Interviewer: The target is a DUF4404 family protein from a Chloroflexota bacterium, possibly one domain of it: MNKQQLHEKLEQLHAELQQAQTVDAGERELLRSLMKDIQELLDRPGDASAHQYHSLGERLSAALLRFELSHPALTASIAQAIDGLNRIGI

The starting binder is a nanobody, numbered sequentially along its chain: QVQLAESGGGLVQPGGSLRLSCSASGGTDGILSMGWYRQAPGKQRELVASIIIEYGHLTNYADSVKGRFTISRDNVEKRVYLEMNNLKPEDTAVYYCNALKGAEYYWGQGTQVTVSS

The two are predicted to dock like this:
Amino acid sequence: MNKQQLHEKLEQLHAELQQAQTVDAGERELLRSLMKDIQELLDRPGDASAHQYHSLGERLSAALLRFELSHPALTASIAQAIDGLNRIGI
Amino acid sequence: QVQLAESGGGLVQPGGSLRLSCSASGGTDGILSMGWYRQAPGKQRELVASIIIEYGHLTNYADSVKGRFTISRDNVEKRVYLEMNNLKPEDTAVYYCNALKGAEYYWGQGTQVTVSS
Repeated sequence: MNKQQLHEKLEQLHAELQQAQTVDAGERELLRSLMKDIQELLDRPGDASAHQYHSLGERLSAALLRFELSHPALTASIAQAIDGLNRIGI
Repeated sequence: QVQLAESGGGLVQPGGSLRLSCSASGGTDGILSMGWYRQAPGKQRELVASIIIEYGHLTNYADSVKGRFTISRDNVEKRVYLEMNNLKPEDTAVYYCNALKGAEYYWGQGTQVTVSS
């Protein structure tokens, strides 16, 4: 879909991550770094390649598996971010 | 709406093997992951294995089944398999296929696996 919708999904994911109490510091920073990489890609005018979107989708998918059962709200936000990223993809 | 159909359950002796199959139909575009959960009588449903559909090397297993169970996917159709080896009585449960699409999980009706001597 559009970049604004993905930005909104990233904001939701950021909020869910801040509320998650049992996420260790390494997992938290990994997800924060991934969200930053996605935001930076979104801020670049017209440069993103299909490979860059595909790589980020794979990294989000790996994160989804790590949280799937232990953090359902976080998992839902990650899934929505993947969905948004896929809709933008080249 | 995603519809899931499981097959391959049954009765097997300890140490035996079974292969479960699950096919997804009805609006399968956008499925992010598929997997298997199980529920024994009086217990909560627990993860057995899951796989990311787009990235089939990305899998997750419960510790209790690692090295014995393998999840895999069909590259063309939304179908996953659970190969179960060295089955133990503790593996006795109803096995449910699931699919994650968007932020929602979809579930099959379940297939019974019974491991008994």

How does it sit?

Designer: Everything said here about structure and binding comes from computational prediction, not measurement. The binder lies across two helical stretches of the target. In CDR2, Y55, H57, I52 and L58 cover target H54 to L65, and S50 hydrogen-bonds to target E68, as does Y105 of CDR3. Binder L32 in CDR1 rests on target A79 and I82, while in CDR3, L100 meets target L64 and A103 meets target A76 and Q80. Framework residues Y37, L47 and N60 reach target L65 and L69.

Interviewer: What does S33H+S50Y+H57R+G102Y do to binding?

Designer: Predicted binding becomes far weaker, with no reliable docked structure. The substitutions replace S50 and H57, which hydrogen-bond to target E68 and E58, and put rings at three small positions. Crowding is plausible, but no single cause stands out.

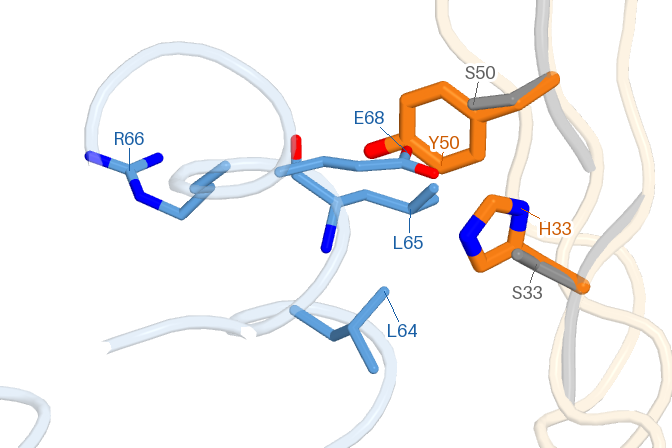
S50Y and S33H overlaid on the earlier pose near target L64, L65 and E68, with old side chains gray, new ones orange and target residues blue. Here and below, any dashes link polar atoms that lie close in one sampled model; the discussion ignores those that don't recur across predictions.

Interviewer: Suppose I say L32E+S50Y+T59E+L100M impairs recognition. True?

Designer: True, and severely in the prediction, which finds no dependable placement. Binder S50 is again replaced, and a charge takes the place of L32 against the nonpolar target A79 and I82. Either could be costly.

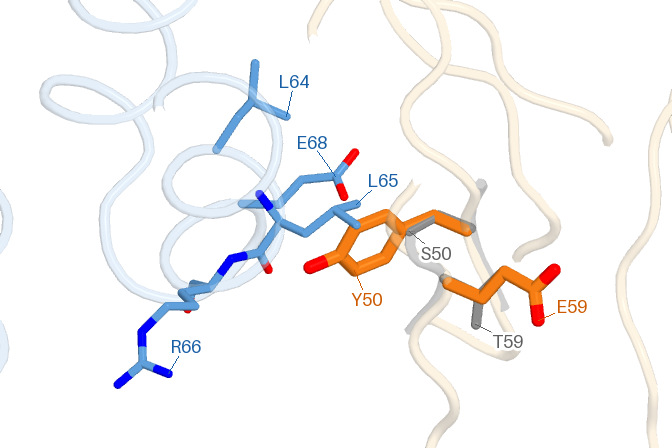
S50Y and T59E overlaid on the earlier pose near target L65, R66 and E68.

Interviewer: Is the binder worse after L32F+A103G?

Designer: Yes, it is predicted to bind far worse, and its position becomes uncertain. Phenylalanine adds bulk where leucine meets target A79 and I82, while glycine removes the methyl group facing target A76 and Q80. Their effects can't be separated here.

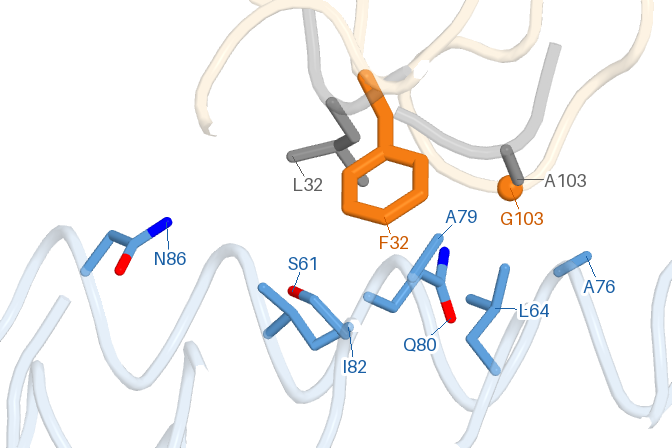
L32F and A103G with target A76, A79, Q80 and I82.

Interviewer: What follows from Y55F+L58Y?

Designer: Modelled binding becomes much weaker, with no trustworthy complex. Binder Y55 hydrogen-bonds to target H54 and E58, and phenylalanine lacks its hydroxyl. The larger tyrosine may also fit poorly where L58 lies against target S61 and A62.

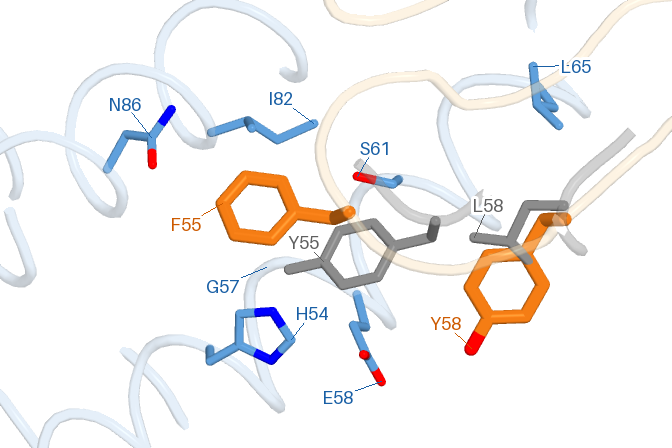
Y55F and L58Y with target H54, E58, S61 and L65.

Interviewer: A103L would impair recognition. Is that true?

Designer: It is; predicted recognition falls sharply and the docking becomes unreliable. This substitution comes alone, so the position itself matters. Alanine sits against the helix at target A76 and Q80, and I infer there is too little room for leucine.

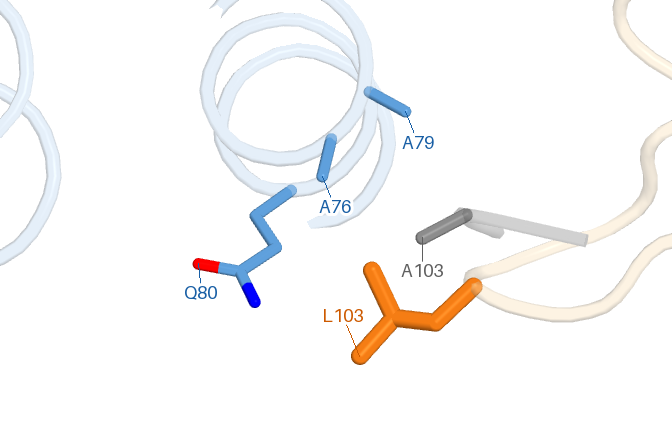
A103L with target A76, A79 and Q80.

Interviewer: Does G56P make a worse binder than the starting design?

Designer: No, it is predicted to bind better and becomes the current lead. Neither residue makes a lasting target contact, so contacts don't explain the gain. Proline restricts the backbone and may hold CDR2 in a useful shape.

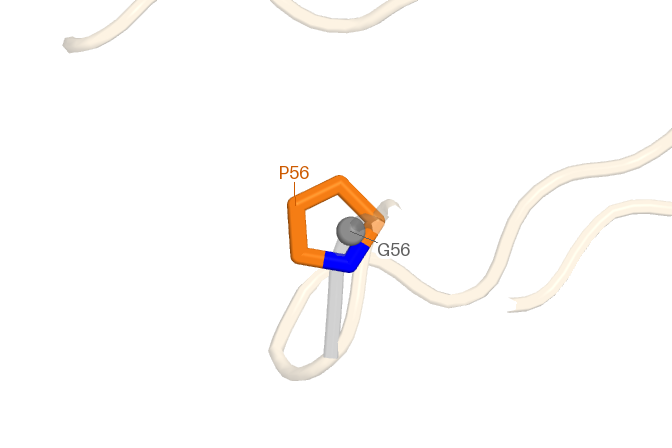
G56P, with no target residue near enough to be drawn.

Interviewer: What is the consequence of S33N+Y55L on that lead?

Designer: Computed binding becomes weaker. Binder N33 gains a hydrogen bond to target E68, but L55 only rests against target E58, giving up tyrosine's bonds to target H54. Binder H57 also loses its bond to E58, and L58 its contact with target S61. The CDR2 losses probably outweigh the gain.

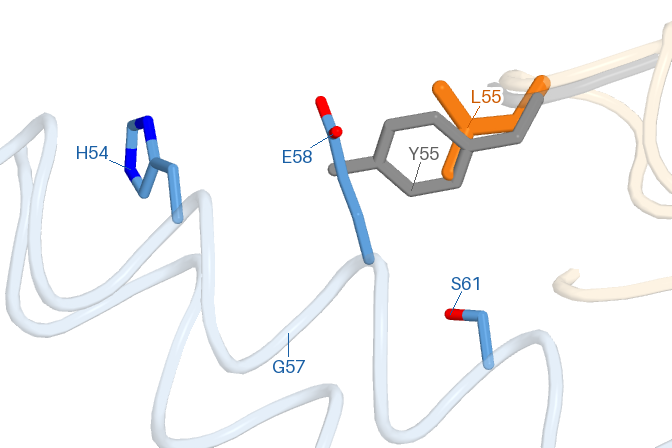
Y55L with target H54, G57, E58 and S61.

Interviewer: Would it be true to say L32F+E54P+T59L+G102S impairs recognition?

Designer: Yes, greatly, according to a prediction that settles on no clear arrangement. Apart from L32, these binder residues only graze the target, so the old contacts explain little. A second proline might distort CDR2.

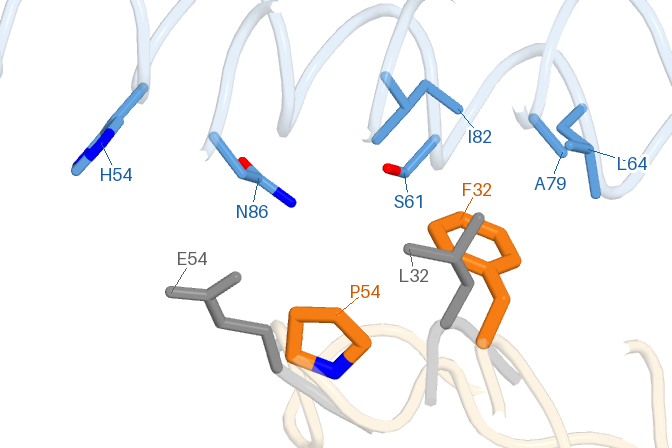
L32F and E54P with target H54, A79, I82 and N86.

Interviewer: Is S50F+Y55H+H57R+Y105I worse than the current lead?

Designer: Yes, predicted binding is far worse, with no credible binding mode. The binder's hydrogen-bonding partners for target E68, H54 and E58 all change together. Phenylalanine cannot replace the S50 hydroxyl, though the blame may be shared.

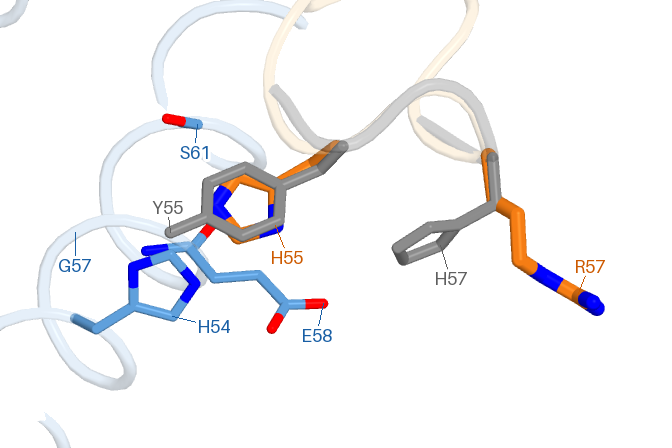
Y55H and H57R overlaid on the earlier pose near target H54, E58 and S61.

Interviewer: How does L32T+Y55G+L100F+Y105F affect binding?

Designer: It becomes weaker in the model, despite some new contacts. Binder F100 extends from target L64 to T75, A76 and A79, and F105 lies against target E68 and L69. But T32 trades target A79 and I82 for L64, G55 loses tyrosine's contacts, and H57 loses its bond to target E58. The added packing apparently cannot compensate.

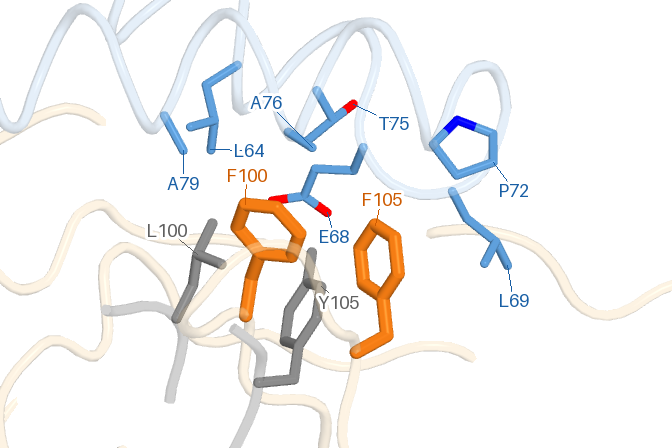
L100F and Y105F with target L64, E68, L69, T75, A76 and A79.

Interviewer: E54H impairs recognition. True or not?

Designer: Not true; predicted recognition stays about steady, and the lead is unchanged. The binder's glutamate only brushes target H54 and N86, and the histidine makes no lasting contact. Binder N60 loses a bond to the backbone of target L65, at little apparent cost.

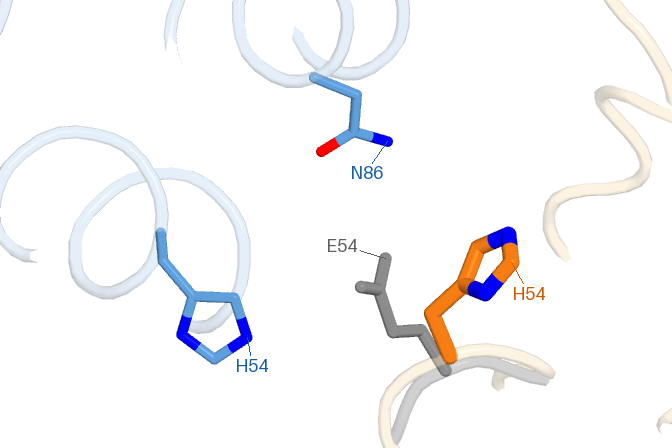
Binder substitution E54H with target H54 and N86.

Interviewer: Does Y55R bind worse than the current lead?

Designer: No, it is expected to bind about the same and is not kept. Arginine gives up the bonds to target H54 but forms a salt bridge with target E58 and a hydrogen bond to S61. Binder Y37 also gains a bond to target E68. It looks like an even exchange of polar contacts.

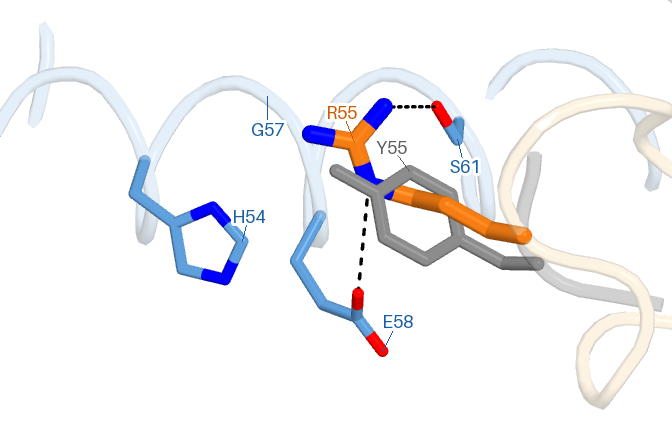
Y55R with target H54, G57, E58 and S61.

Interviewer: What comes of L32F+L100R?

Designer: Predicted binding becomes weaker. Binder F32 keeps target A79 and I82 and adds L64, so the ring can be accommodated. However, R100 only skims the patch around target L64, and binder A103 loses target A76. A charge probably suits this nonpolar surface less well than leucine does.

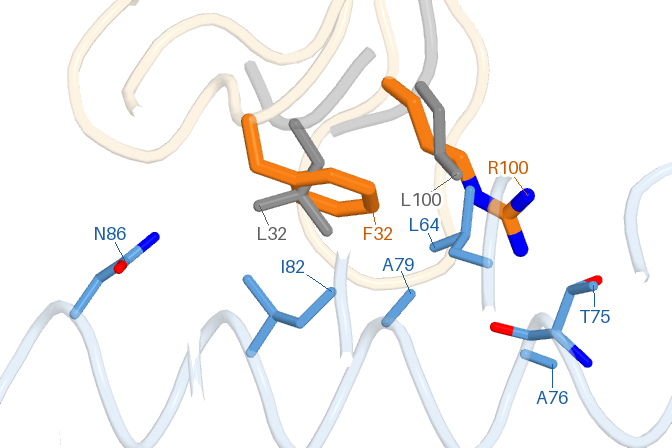
L32F and L100R with target L64, A76, A79 and I82.

Interviewer: Is it true that S50R+L100V impairs recognition?

Designer: True, the computed loss is large, and no stable placement emerges. Arginine might seem a natural partner for target E68, but serine already reaches it, so space may be short. Valine may also fall short of target L64.

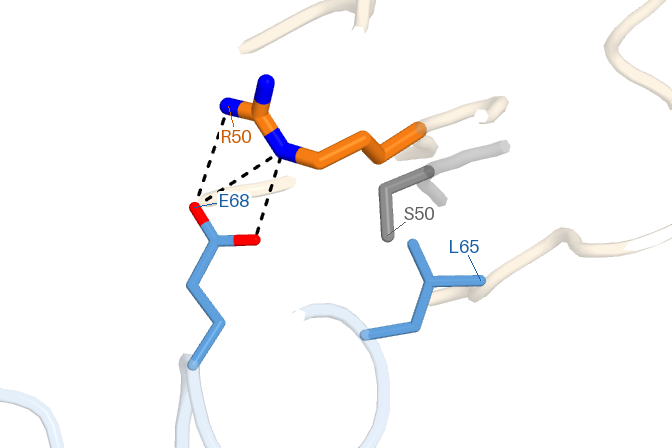
S50R with target L65 and E68.

Interviewer: Is the binder worse after Y55R+Y105F?

Designer: No, it is predicted to bind better, and this becomes the current lead. Binder R55 again pairs with target E58, and F105 lies against target E68, L69 and T75, where the lead's tyrosine made only glancing contact. Binder L32 also gains target L64. Since Y55R alone is neutral, the gain points to Y105F, at least alongside arginine.

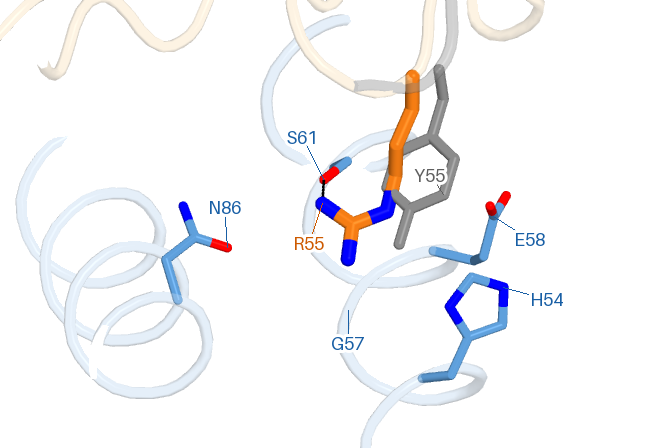
Y55R with target H54, G57, E58 and S61.

Interviewer: What effect does G30S+G102N have?

Designer: Modelled binding becomes weaker. Binder position 30 stays clear of the target, and position 102 loses only a faint touch on target D83. That hardly explains it, though replacing glycines may alter the loops.

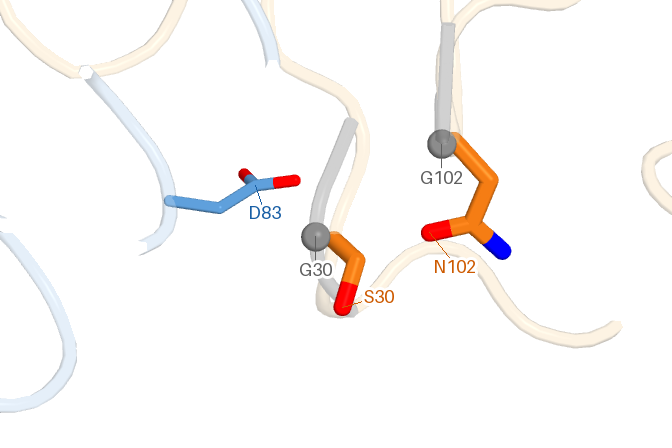
G102N and G30S with target D83.

Interviewer: Say K101R impairs recognition. True?

Designer: Not true; recognition holds about level in the prediction, and the lead stays. Both side chains are positive, and neither keeps a contact with the target.

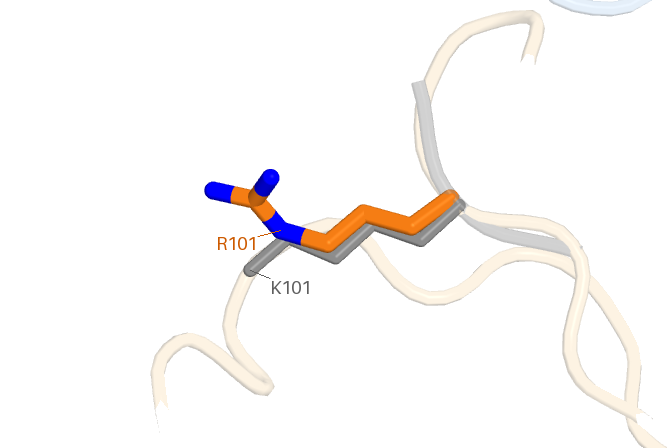
K101R, with no target residue within drawing range.

Interviewer: Is R55K+H57A+L58V+F105I worse than the current lead?

Designer: Yes, it is expected to bind far worse, and the model cannot place it reliably. Binder R55, H57 and L58 all touch target E58, and F105 covers target E68, L69 and T75. Lysine keeps the charge, but shrinking all four side chains probably removes too much contact.

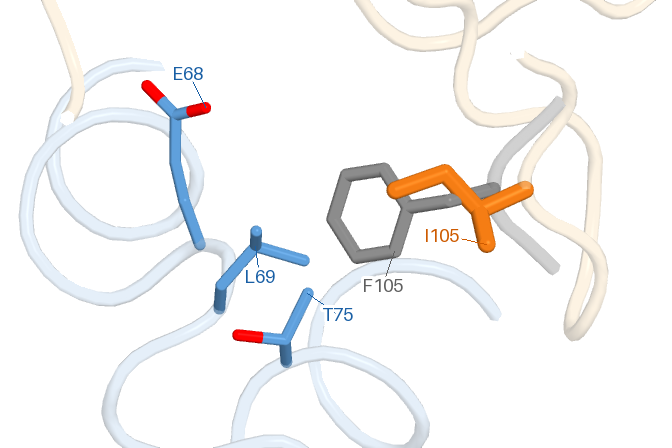
F105I overlaid on the earlier pose near target E68, L69 and T75.

Interviewer: What does G30S+S33Y+E54F+G102N do to binding?

Designer: Predicted binding becomes stronger, giving a new lead. Binder S33 only grazes target L65, whereas Y33 lies against target L64, L65 and E68 and hydrogen-bonds to E68. Binder L47 and N60 also engage E68, while Y37 lets go of it. Binder F54 merely brushes target N86. Because G30S+G102N alone does worse, the gain points to S33Y+E54F, and the contacts suggest mainly the tyrosine.

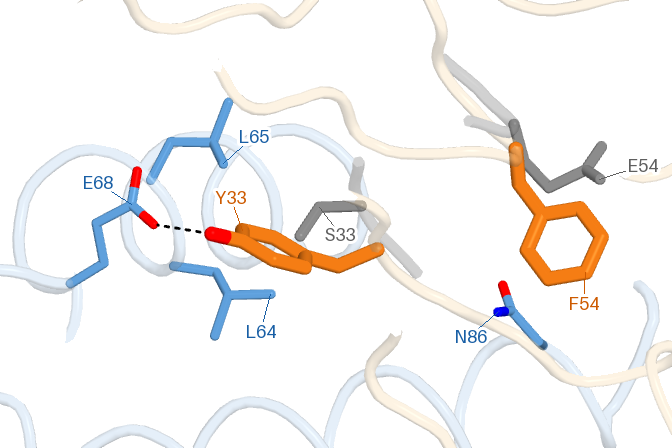
S33Y and E54F with target L64, L65, E68 and N86.

Interviewer: Which design is best overall?

Designer: That last one, carrying G30S+S33Y+E54F+Y55R+G56P+G102N+Y105F. It is predicted to bind far better than the start, with a confidently modelled interface.

Its sequence is: QVQLAESGGGLVQPGGSLRLSCSASGGTDSILYMGWYRQAPGKQRELVASIIIFRPHLTNYADSVKGRFTISRDNVEKRVYLEMNNLKPEDTAVYYCNALKNAEFYWGQGTQVTVSS

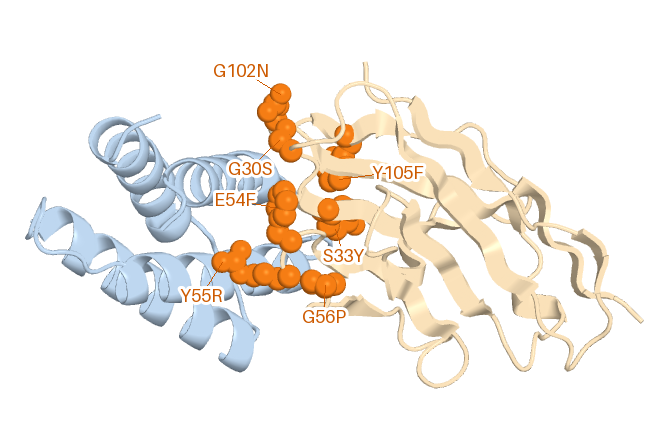
The final complex, with the target pale blue, the binder pale orange and side chains that differ from the start as orange spheres.

Interviewer: What does this target want from a binder?

Designer: The predictions favor polar partners for two target glutamates, with nonpolar packing around them. Target E68 takes hydrogen bonds from binder Y33, S50 and N60, and target E58 pairs with binder R55 and H57. Tyrosine serves about as well as arginine at binder position 55, and proline is favored at 56.

Target L64, L65, A79 and I82 are covered by the binder's hydrophobic L32, I52 and L100 and the ring of Y33. Binder L58 meets target S61 and A62, L47 meets target L69, and F105 is favored beside target T75. Position 103 suits a small alanine against target A76 and Q80.

The clearest thing to avoid is leucine at binder position 103. The predictions also disfavor designs with bulk at 50, charge at 32 or 100, a nonpolar residue at 55, or a replacement for H57, though those substitutions always come with others, so each warning is less certain.